# Side-chain changes in a minibinder against nucleoid-associated protein EON80_19780

The starting design is a 94-residue minibinder that meets its target, the bacterial nucleoid-associated protein EON80_19780, with two helices and a strand.

Target sequence: MLPNIPGLGNLQKQVQKMQEDMARVQTELDNDRIETAAGGGMVKITTNGKGEVLQVVIAPEVVDPEDVEMLQDLIMTAMREANQKAEAHKTEKMNGAMPPGMMGALPKGLF

Starting design: SALEKFFRYLMEGLANSDKGELKFTIDGIEITMEYEVEFDDDGKVEKIELDFKPSREDEEAFAIPDLVYNLIQFAYPVATGKPLPIEISVELKN

Here is the predicted structure of the unmutated complex.
């Protein structure tokens, strides 16, 4: 069934507003700071809203040359959580820039 | 809304096949949009080509390719969380 869409000018205005809102969201994501910690705070990772890692802080107490595996595990845990937090944050911000009905129409398999 | 219905039609069409035609009408202007979607070895979209054949050659008809281009440019980053790595080319055919 071929769609018949009225109001080209109104569609153009809506798309322009969506683009402006997305540009604002992108700037906000660059400036956002998300902190994640593992091991009771022994490893802390800070990302921006896009998931770019900006800082890693490691407590000296977990730096043991005879147990590098524990440090590696803590870092991996913190990085996984930081990635998950940043992704959820980005998704939430970007969804706010898109009309709700269009979110449901995004292709799962195309991209 | 009309935007939501049009967007859904576009996305479902592009996801259905890697090459084909979508037909639609905006404000009485009939458009045949030929498309080709190219994928990389991992199955991710690498390139999208769009060729528009409007029933009229006026200022309104020539705005429709830009509308479609902007909708796709908007959808990819929202769907993937990634910047658009794909090339989108748009041609208007007589």
């Amino acid at each position: 069934m071929l769609p018949n869409i009225p109001g080209l000018g109104n569609l153009q205005k809506q798309v322009q507003k969506m683009q402006e809102d997305m540009a604002r969201v992108q700037t906000e994501l660059d400036n956002d700071r998300i902190e994640t910690a593992a091991g009771g705070g022994m490893v802390k990772i800070t990302t921006n809203g896009k998931g770019e890692v900006l800082q890693v802080v490691i407590a000296p107490e977990v730096v043991d040359p005879e147990d590098v595996e524990m440090l590696q595990d803590l870092i991996m845990t913190a990085m996984r959580e930081a990635n998950q937090k940043a992704e959820a944050h980005k998704t939430e911000k970007m969804n706010g820039a898109m009309p709700p009905g269009m979110m449901g129409a995004l292709p799962k398999g195309l991209f | 809304s009309a935007l939501e219905k049009f967007f859904r039609y576009l996305m479902e069409g592009l996801a259905n096949s890697d090459k084909g035609e979508l037909k639609f009408t905006i404000d009485g202007i009939e458009i045949t949009m030929e498309y080709e979607v190219e994928f990389d070895d991992d199955g991710k979209v690498e390139k999208i080509e769009l060729d528009f054949k409007p029933s009229r050659e006026d200022e309104e008809a020539f705005a429709i390719p830009d509308l479609v281009y902007n909708l796709i440019q908007f959808a990819y980053p929202v769907a993937t969380g990634k910047p658009l790595p794909i090339e989108i080319s748009v041609e208007l055919k007589n």

The binder's first strand pairs with the backbone of the target's N-terminal loop, around target Pro3 and Ile5. Its first helix lies against target Leu11 and the stretch from Gly101 to Pro107, while its second reaches target Val15, Met18, Met22, Met98 and Phe111.

All structures and binding outcomes here are predictions, untested by experiment. Each trial is compared with the baseline, the best design up to that point. Residues belong to the binder unless marked as the target's.

## 1. Tyr9

The first trial evaluates phenylalanine in place of Tyr9, and the result is predicted to bind about as tightly as the baseline. Either ring, projecting from the first helix, rests against target Pro3, so the hydroxyl appears dispensable. Tyrosine stays.

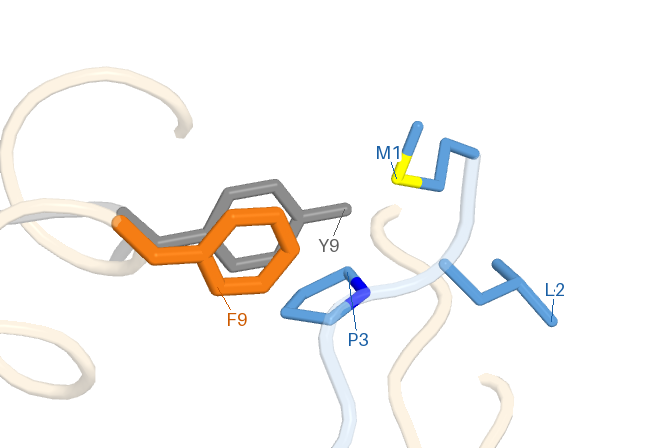
Phenylalanine (orange) in place of Tyr9 (gray), with target Met1, Leu2 and Pro3 (blue). These views use one predicted model apiece and draw its polar contacts as dashes; the text follows the consensus of the predictions, so the two can differ.

## 2. Leu71

Put simply, alanine in place of Leu71 makes the modelled binder hold the target less tightly. Leucine reaches from the second helix to target Val15, whereas alanine only grazes target Met102. Leu3 picks up the contact with target Val15, but a methyl group at position 71 probably leaves this hydrophobic patch underfilled. The change is dropped.

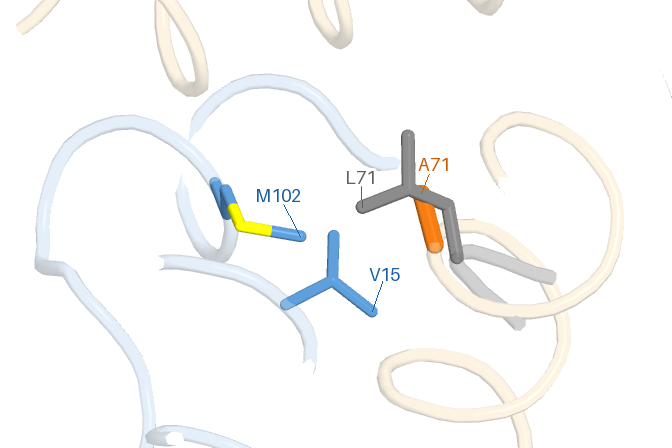
Alanine in place of Leu71, with target Val15 and Met102.

## 3. Ile26

For leucine in place of Ile26, the computed comparison with the baseline reads worse. Isoleucine, on the first strand, touches target Ile5 and Leu8, and leucine keeps only the former. The two are the same size, so shape is the likely cause: branching near the backbone suits a strand and may direct isoleucine toward target Leu8. Ile26 is retained.

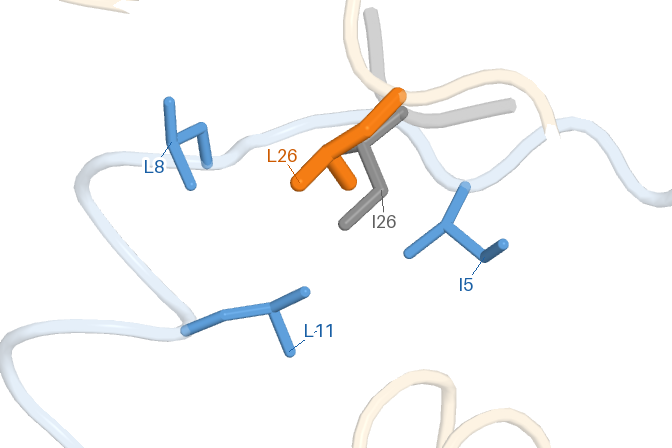
Leucine in place of Ile26, with target Ile5, Leu8 and Leu11.

## 4. Lys44

Benchmarked against the baseline, the variant with methionine in place of Lys44 ranks about equally for predicted binding. Both side chains merely brush target Phe111 from a binder loop, so trading a charge for a hydrophobic group seems to offer little here. The baseline stands.

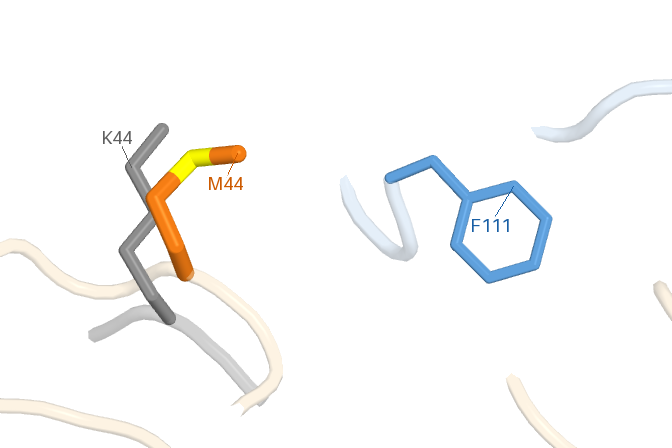
Methionine in place of Lys44, with target Phe111.

## 5. Ile26, Glu60 and Ala75

This trial evaluates threonine in place of Ile26, proline in place of Glu60 and glycine in place of Ala75, giving a binder predicted to be far looser than the baseline. No reliable arrangement of the complex emerges.

Threonine puts a hydroxyl where isoleucine met target Ile5 and Leu8. Glu60 and Ala75 have only marginal target contact, but both lie in the second helix, which proline and glycine could destabilize. Any of the three may be responsible, and none is kept.

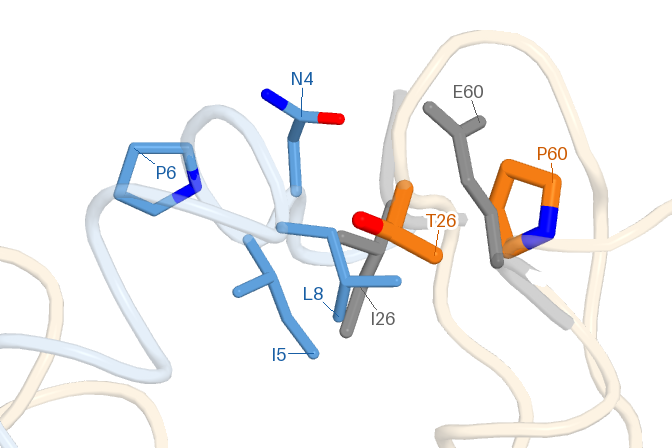
Threonine in place of Ile26 and proline in place of Glu60, with target Asn4, Ile5, Pro6 and Leu8.

## 6. Leu3

Glutamine in place of Leu3 is expected to make the binder grip the target less tightly. Leucine, early in the first helix, sits among target Leu11, Gln14 and Met102, and glutamine holds on to target Leu11 alone. A polar amide is probably a poor match for this largely hydrophobic site. Leucine remains.

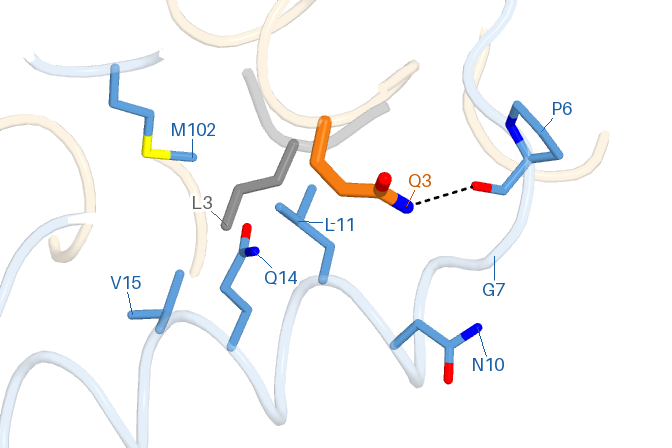
Glutamine in place of Leu3, with target residues including Leu11, Gln14, Val15 and Met102.

## 7. Leu71

With isoleucine in place of Leu71, predicted binding is roughly equivalent to the baseline. Isoleucine preserves the contact with target Val15 that alanine gave up, which suggests that the position needs hydrophobic bulk and tolerates either branching pattern. The baseline keeps leucine.

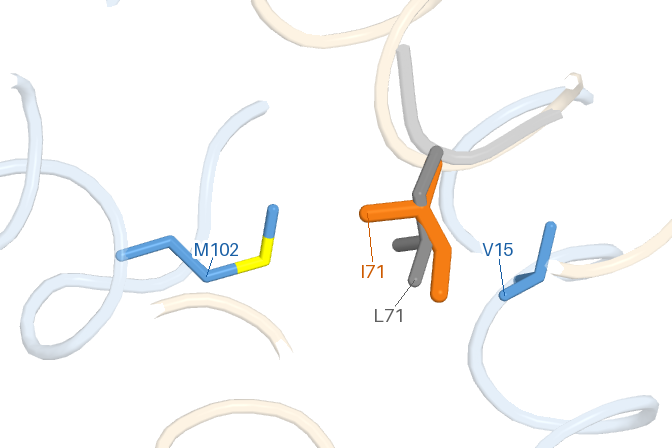
Isoleucine in place of Leu71, with target Val15 and Met102.

## 8. Phe24

Set against the baseline, the variant with histidine in place of Phe24 ranks far lower for predicted binding. Phenylalanine, on the first strand, lies against target Pro3, and with histidine the complex cannot be placed with confidence. The smaller, more polar ring may weaken that contact or unsettle the strand that pairs with the target. The change is discarded.

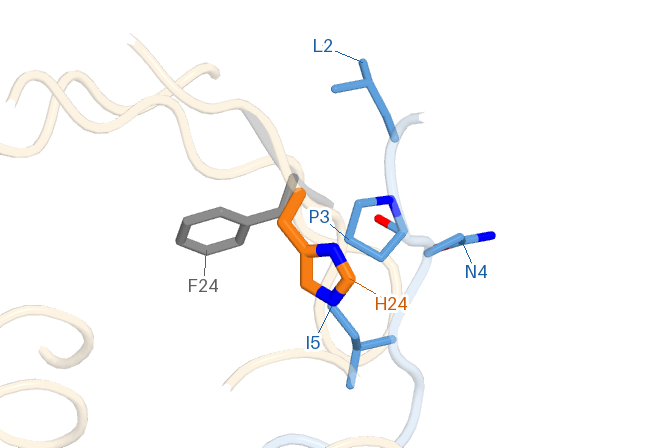
Histidine in place of Phe24, laid onto the earlier design's pose, with target Leu2, Pro3, Asn4 and Ile5.

## 9. Phe39

Here the change is glutamate in place of Phe39, and the resulting binder is computed to be looser than the baseline. Phenylalanine, on the second strand, only skims target Leu110, and glutamate makes no consistent target contact. Elsewhere, Val45 loses target Phe111 and Asn70 loses its hydrogen bond to target Gln19. The effect may therefore be indirect, with the ring helping to shape the binder's surface. Phe39 stays.

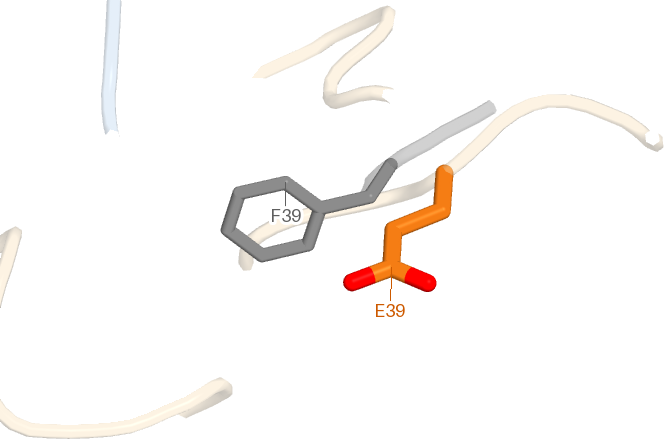
Glutamate in place of Phe39, with the old binder laid onto the new pose and no target residue near enough to draw.

## 10. Pro77

Glutamine in place of Pro77 makes the modelled binder stick more tightly. Proline, late in the second helix, is at the fringe of target Met94, and glutamine lightly touches both that residue and target Met22. These contacts hardly explain the gain, although restoring a backbone NH may ease the helix.

At the other end of the interface, Phe6 and Tyr9 gain target Leu2 and Asp27 adds a backbone hydrogen bond to target Asn4, while Tyr9 and Phe24 lose target Pro3. This variant becomes the baseline.

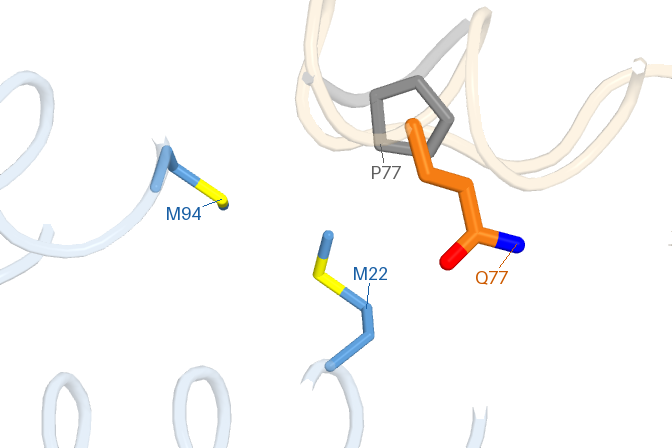
Glutamine in place of Pro77, with target Met22 and Met94.

## 11. Phe6

For tyrosine in place of Phe6, the predicted result is weaker binding than the baseline. Phenylalanine, in the first helix, touches target Leu2 and Ile5, and tyrosine retains only the latter. The added hydroxyl is plausibly awkward among these nonpolar side chains. Phenylalanine is kept.

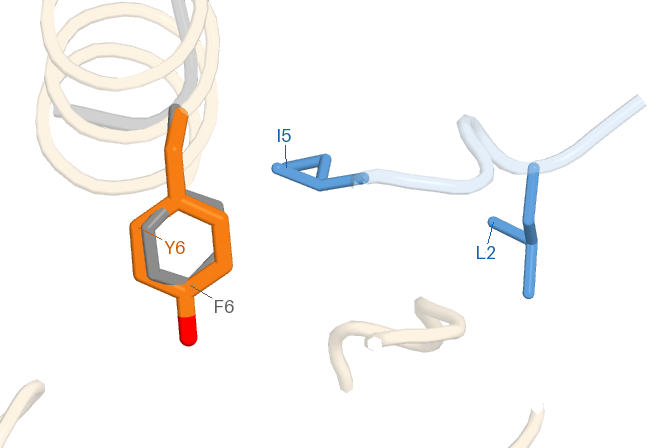
Tyrosine in place of Phe6, with target Leu2 and Ile5.

## 12. Ile72

Compared with the baseline, the variant with valine in place of Ile72 ranks about level in computed binding. Both residues make only glancing contact with target Phe111 from the second helix, so the extra carbon of isoleucine seems to contribute little. The baseline is unchanged.

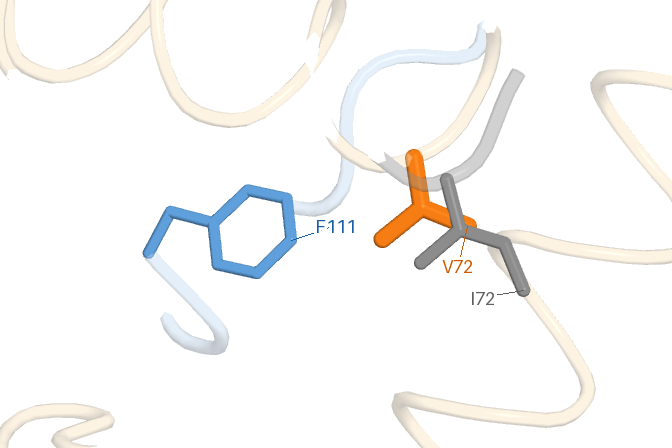
Valine in place of Ile72, with target Phe111.

## 13. Thr25, Ile48 and Val78

Under evaluation are isoleucine in place of Thr25, leucine in place of Ile48 and alanine in place of Val78, and the resulting binder is predicted to be tighter than the baseline.

On the first strand, Ile25 keeps threonine's contact with target Asn4 and backbone pairing with target Ile5, and adds contact with target Leu2 and backbone pairing with target Pro3. Position 48, on the third strand, stays peripheral, shifting from target Phe111 to Leu110. In the second helix, Ala78 gives up target Met22, keeps target Met98 and hydrogen-bonds through its backbone to target Asn95, perhaps because a smaller side chain allows a closer approach. Glu4 and Arg8 also gain hydrogen bonds to the backbone of target Gly101.

The credit cannot be divided among the three changes, and all enter the baseline.

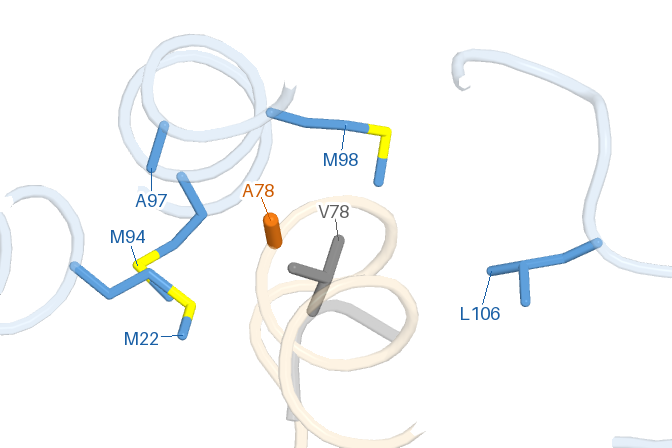
Alanine in place of Val78, with target Met22, Met94, Ala97, Met98 and Leu106.

## 14. Ala2, Glu4 and Ala75

Together, methionine in place of Ala2, glutamine in place of Glu4 and glutamine in place of Ala75 make the modelled binder hold far less tightly. Its position on the target becomes uncertain.

In the baseline, Glu4 lies along target Pro99, Gly101 and Met102, and removing its charge could weaken its hydrogen bond to target Gly101. Ala2 is close to target Ile5 and Leu11, and Ala75 to target Met18, Met98, Met102 and Leu106, so longer side chains might crowd either site. These causes cannot be separated, and the set is dropped.

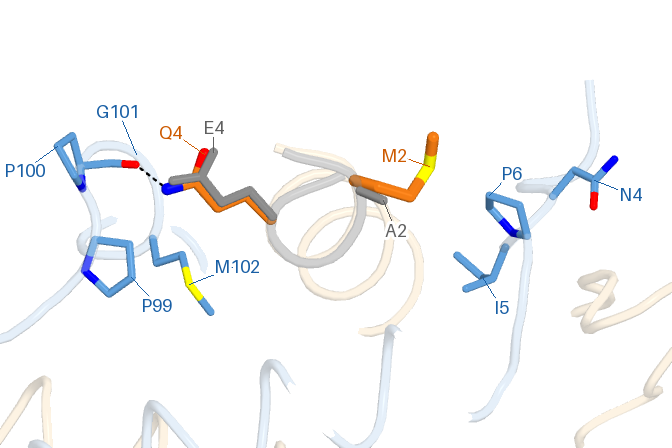
Glutamine in place of Glu4 and methionine in place of Ala2, with target Asn4 to Pro6 and Pro99 to Met102.

## 15. Ala2, Leu3 and Leu67

With isoleucine in place of Ala2, glutamate in place of Leu3 and arginine in place of Leu67, computed binding is far worse than the baseline. The prediction yields no dependable binding mode.

Leu3 had met target Leu11, Gln14 and Met102, and Leu67, in the second helix, had met target Leu11, Gln12 and Val15. Burying charges against this surface is likely costly, consistent with the earlier glutamine at position 3, though the larger residue at position 2 may also contribute. None is carried forward.

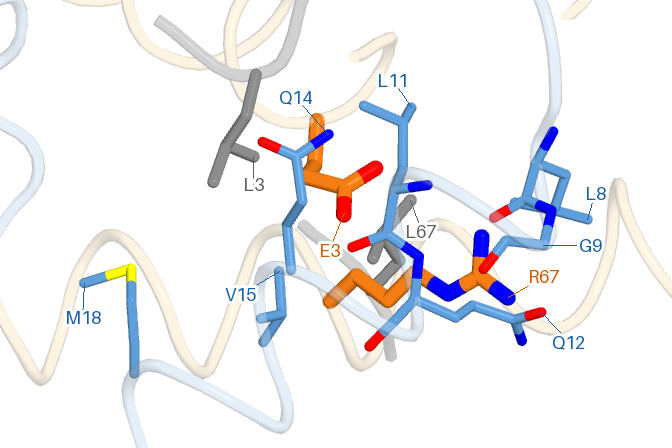
Glutamate in place of Leu3 and arginine in place of Leu67, laid onto the earlier design's pose, with target residues including Leu11, Gln12, Gln14 and Val15.

## 16. Phe74

Benchmarked against the baseline, the variant with alanine in place of Phe74 ranks higher for predicted binding. The ring had extended from the second helix over target Val15, Gln19 and Met22, whereas alanine sits against target Met18. Ala79 gains target Met98 and Met11 gains target Phe111, although Leu67 loses target Val15. Removing the ring may let the helix settle better against the target. This variant is the new baseline.

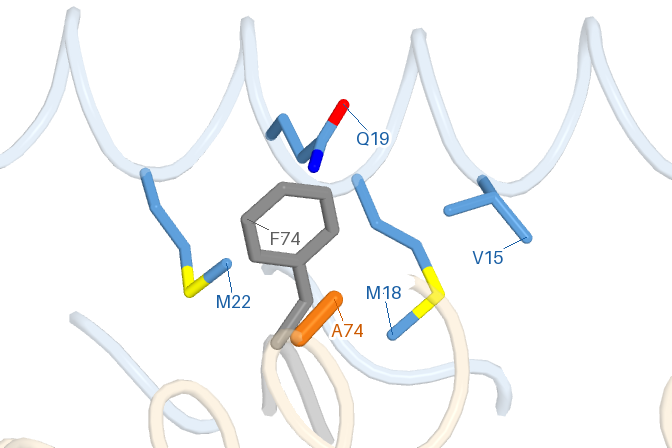
Alanine in place of Phe74, with target Val15, Met18, Gln19 and Met22.

## 17. Ala2, Tyr76 and Gly81

The trial evaluates valine in place of Ala2, leucine in place of Tyr76 and tyrosine in place of Gly81, and the result is a far looser predicted binder than the baseline.

Val2 remains marginal, and Leu76 touches target Phe111 as tyrosine did. Tyr81, in the loop after the second helix, trades glycine's backbone hydrogen bond to target Lys90 for hydrogen bonds to target Gln26 and Lys50, and also contacts target Leu29, Lys90 and Met94. Meanwhile, Glu4 and Arg8 lose their bonds to target Gly101. The loop may need glycine's flexibility, but the contacts identify no single cause. The set is not kept.

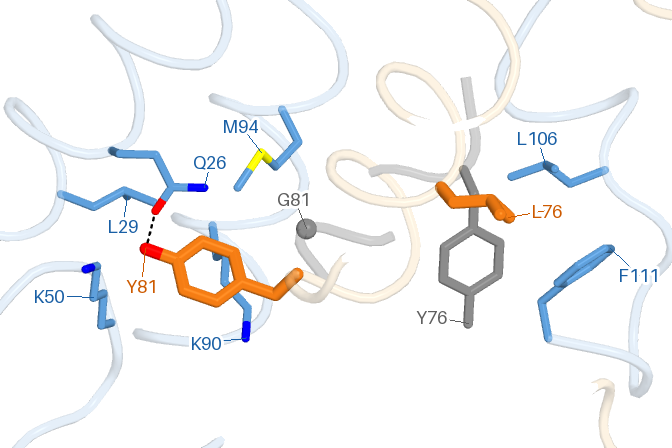
Tyrosine in place of Gly81 and leucine in place of Tyr76, with target residues including Gln26, Lys50, Lys90 and Phe111.

## The final design and what the predictions favor

The best design comes from trial 16 and carries Ile25, Leu48, Ala74, Gln77 and Ala78. It is predicted to bind far better than the start, with a confidently modelled interface.

Final design: SALEKFFRYLMEGLANSDKGELKFIIDGIEITMEYEVEFDDDGKVEKLELDFKPSREDEEAFAIPDLVYNLIQAAYQAATGKPLPIEISVELKN

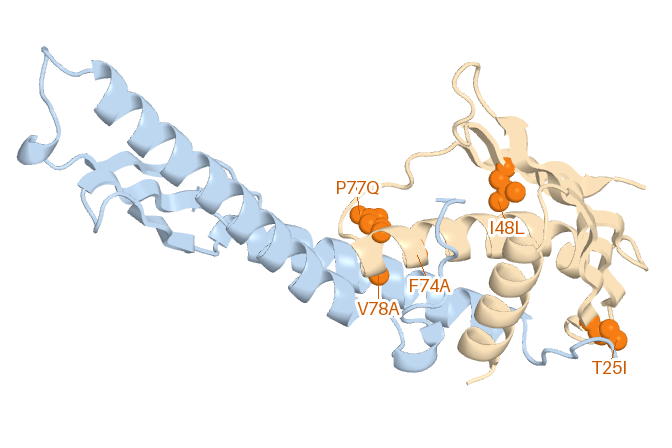
The final complex, with the target pale blue, the binder pale orange and side chains that differ from the start as orange spheres.

The predictions favor a strand paired with the target's N-terminal loop and flanked by nonpolar side chains: Phe6, Phe24 and Ile26, all against target Ile5 in the final model. Against the target's first helix, they favor leucine at position 3 and leucine or isoleucine at 71. Leu67 adjoins this patch, and Phe7 and Met11 cover the target's C-terminal stretch, though none of these three is changed alone.

Late in the second helix, the models prefer alanine to phenylalanine at 74 and glutamine to proline at 77. Ala78 and Ile25 are supported only as part of a group. Positions 9, 44 and 72 tolerate the replacements tried.

The changes to avoid, on this computed evidence, are added polarity at 3, 6, 24 and 39, leucine at 26 and alanine at 71. Enlarging Ala2 or replacing Ala75 also warrants caution, although those losses come only from combined changes.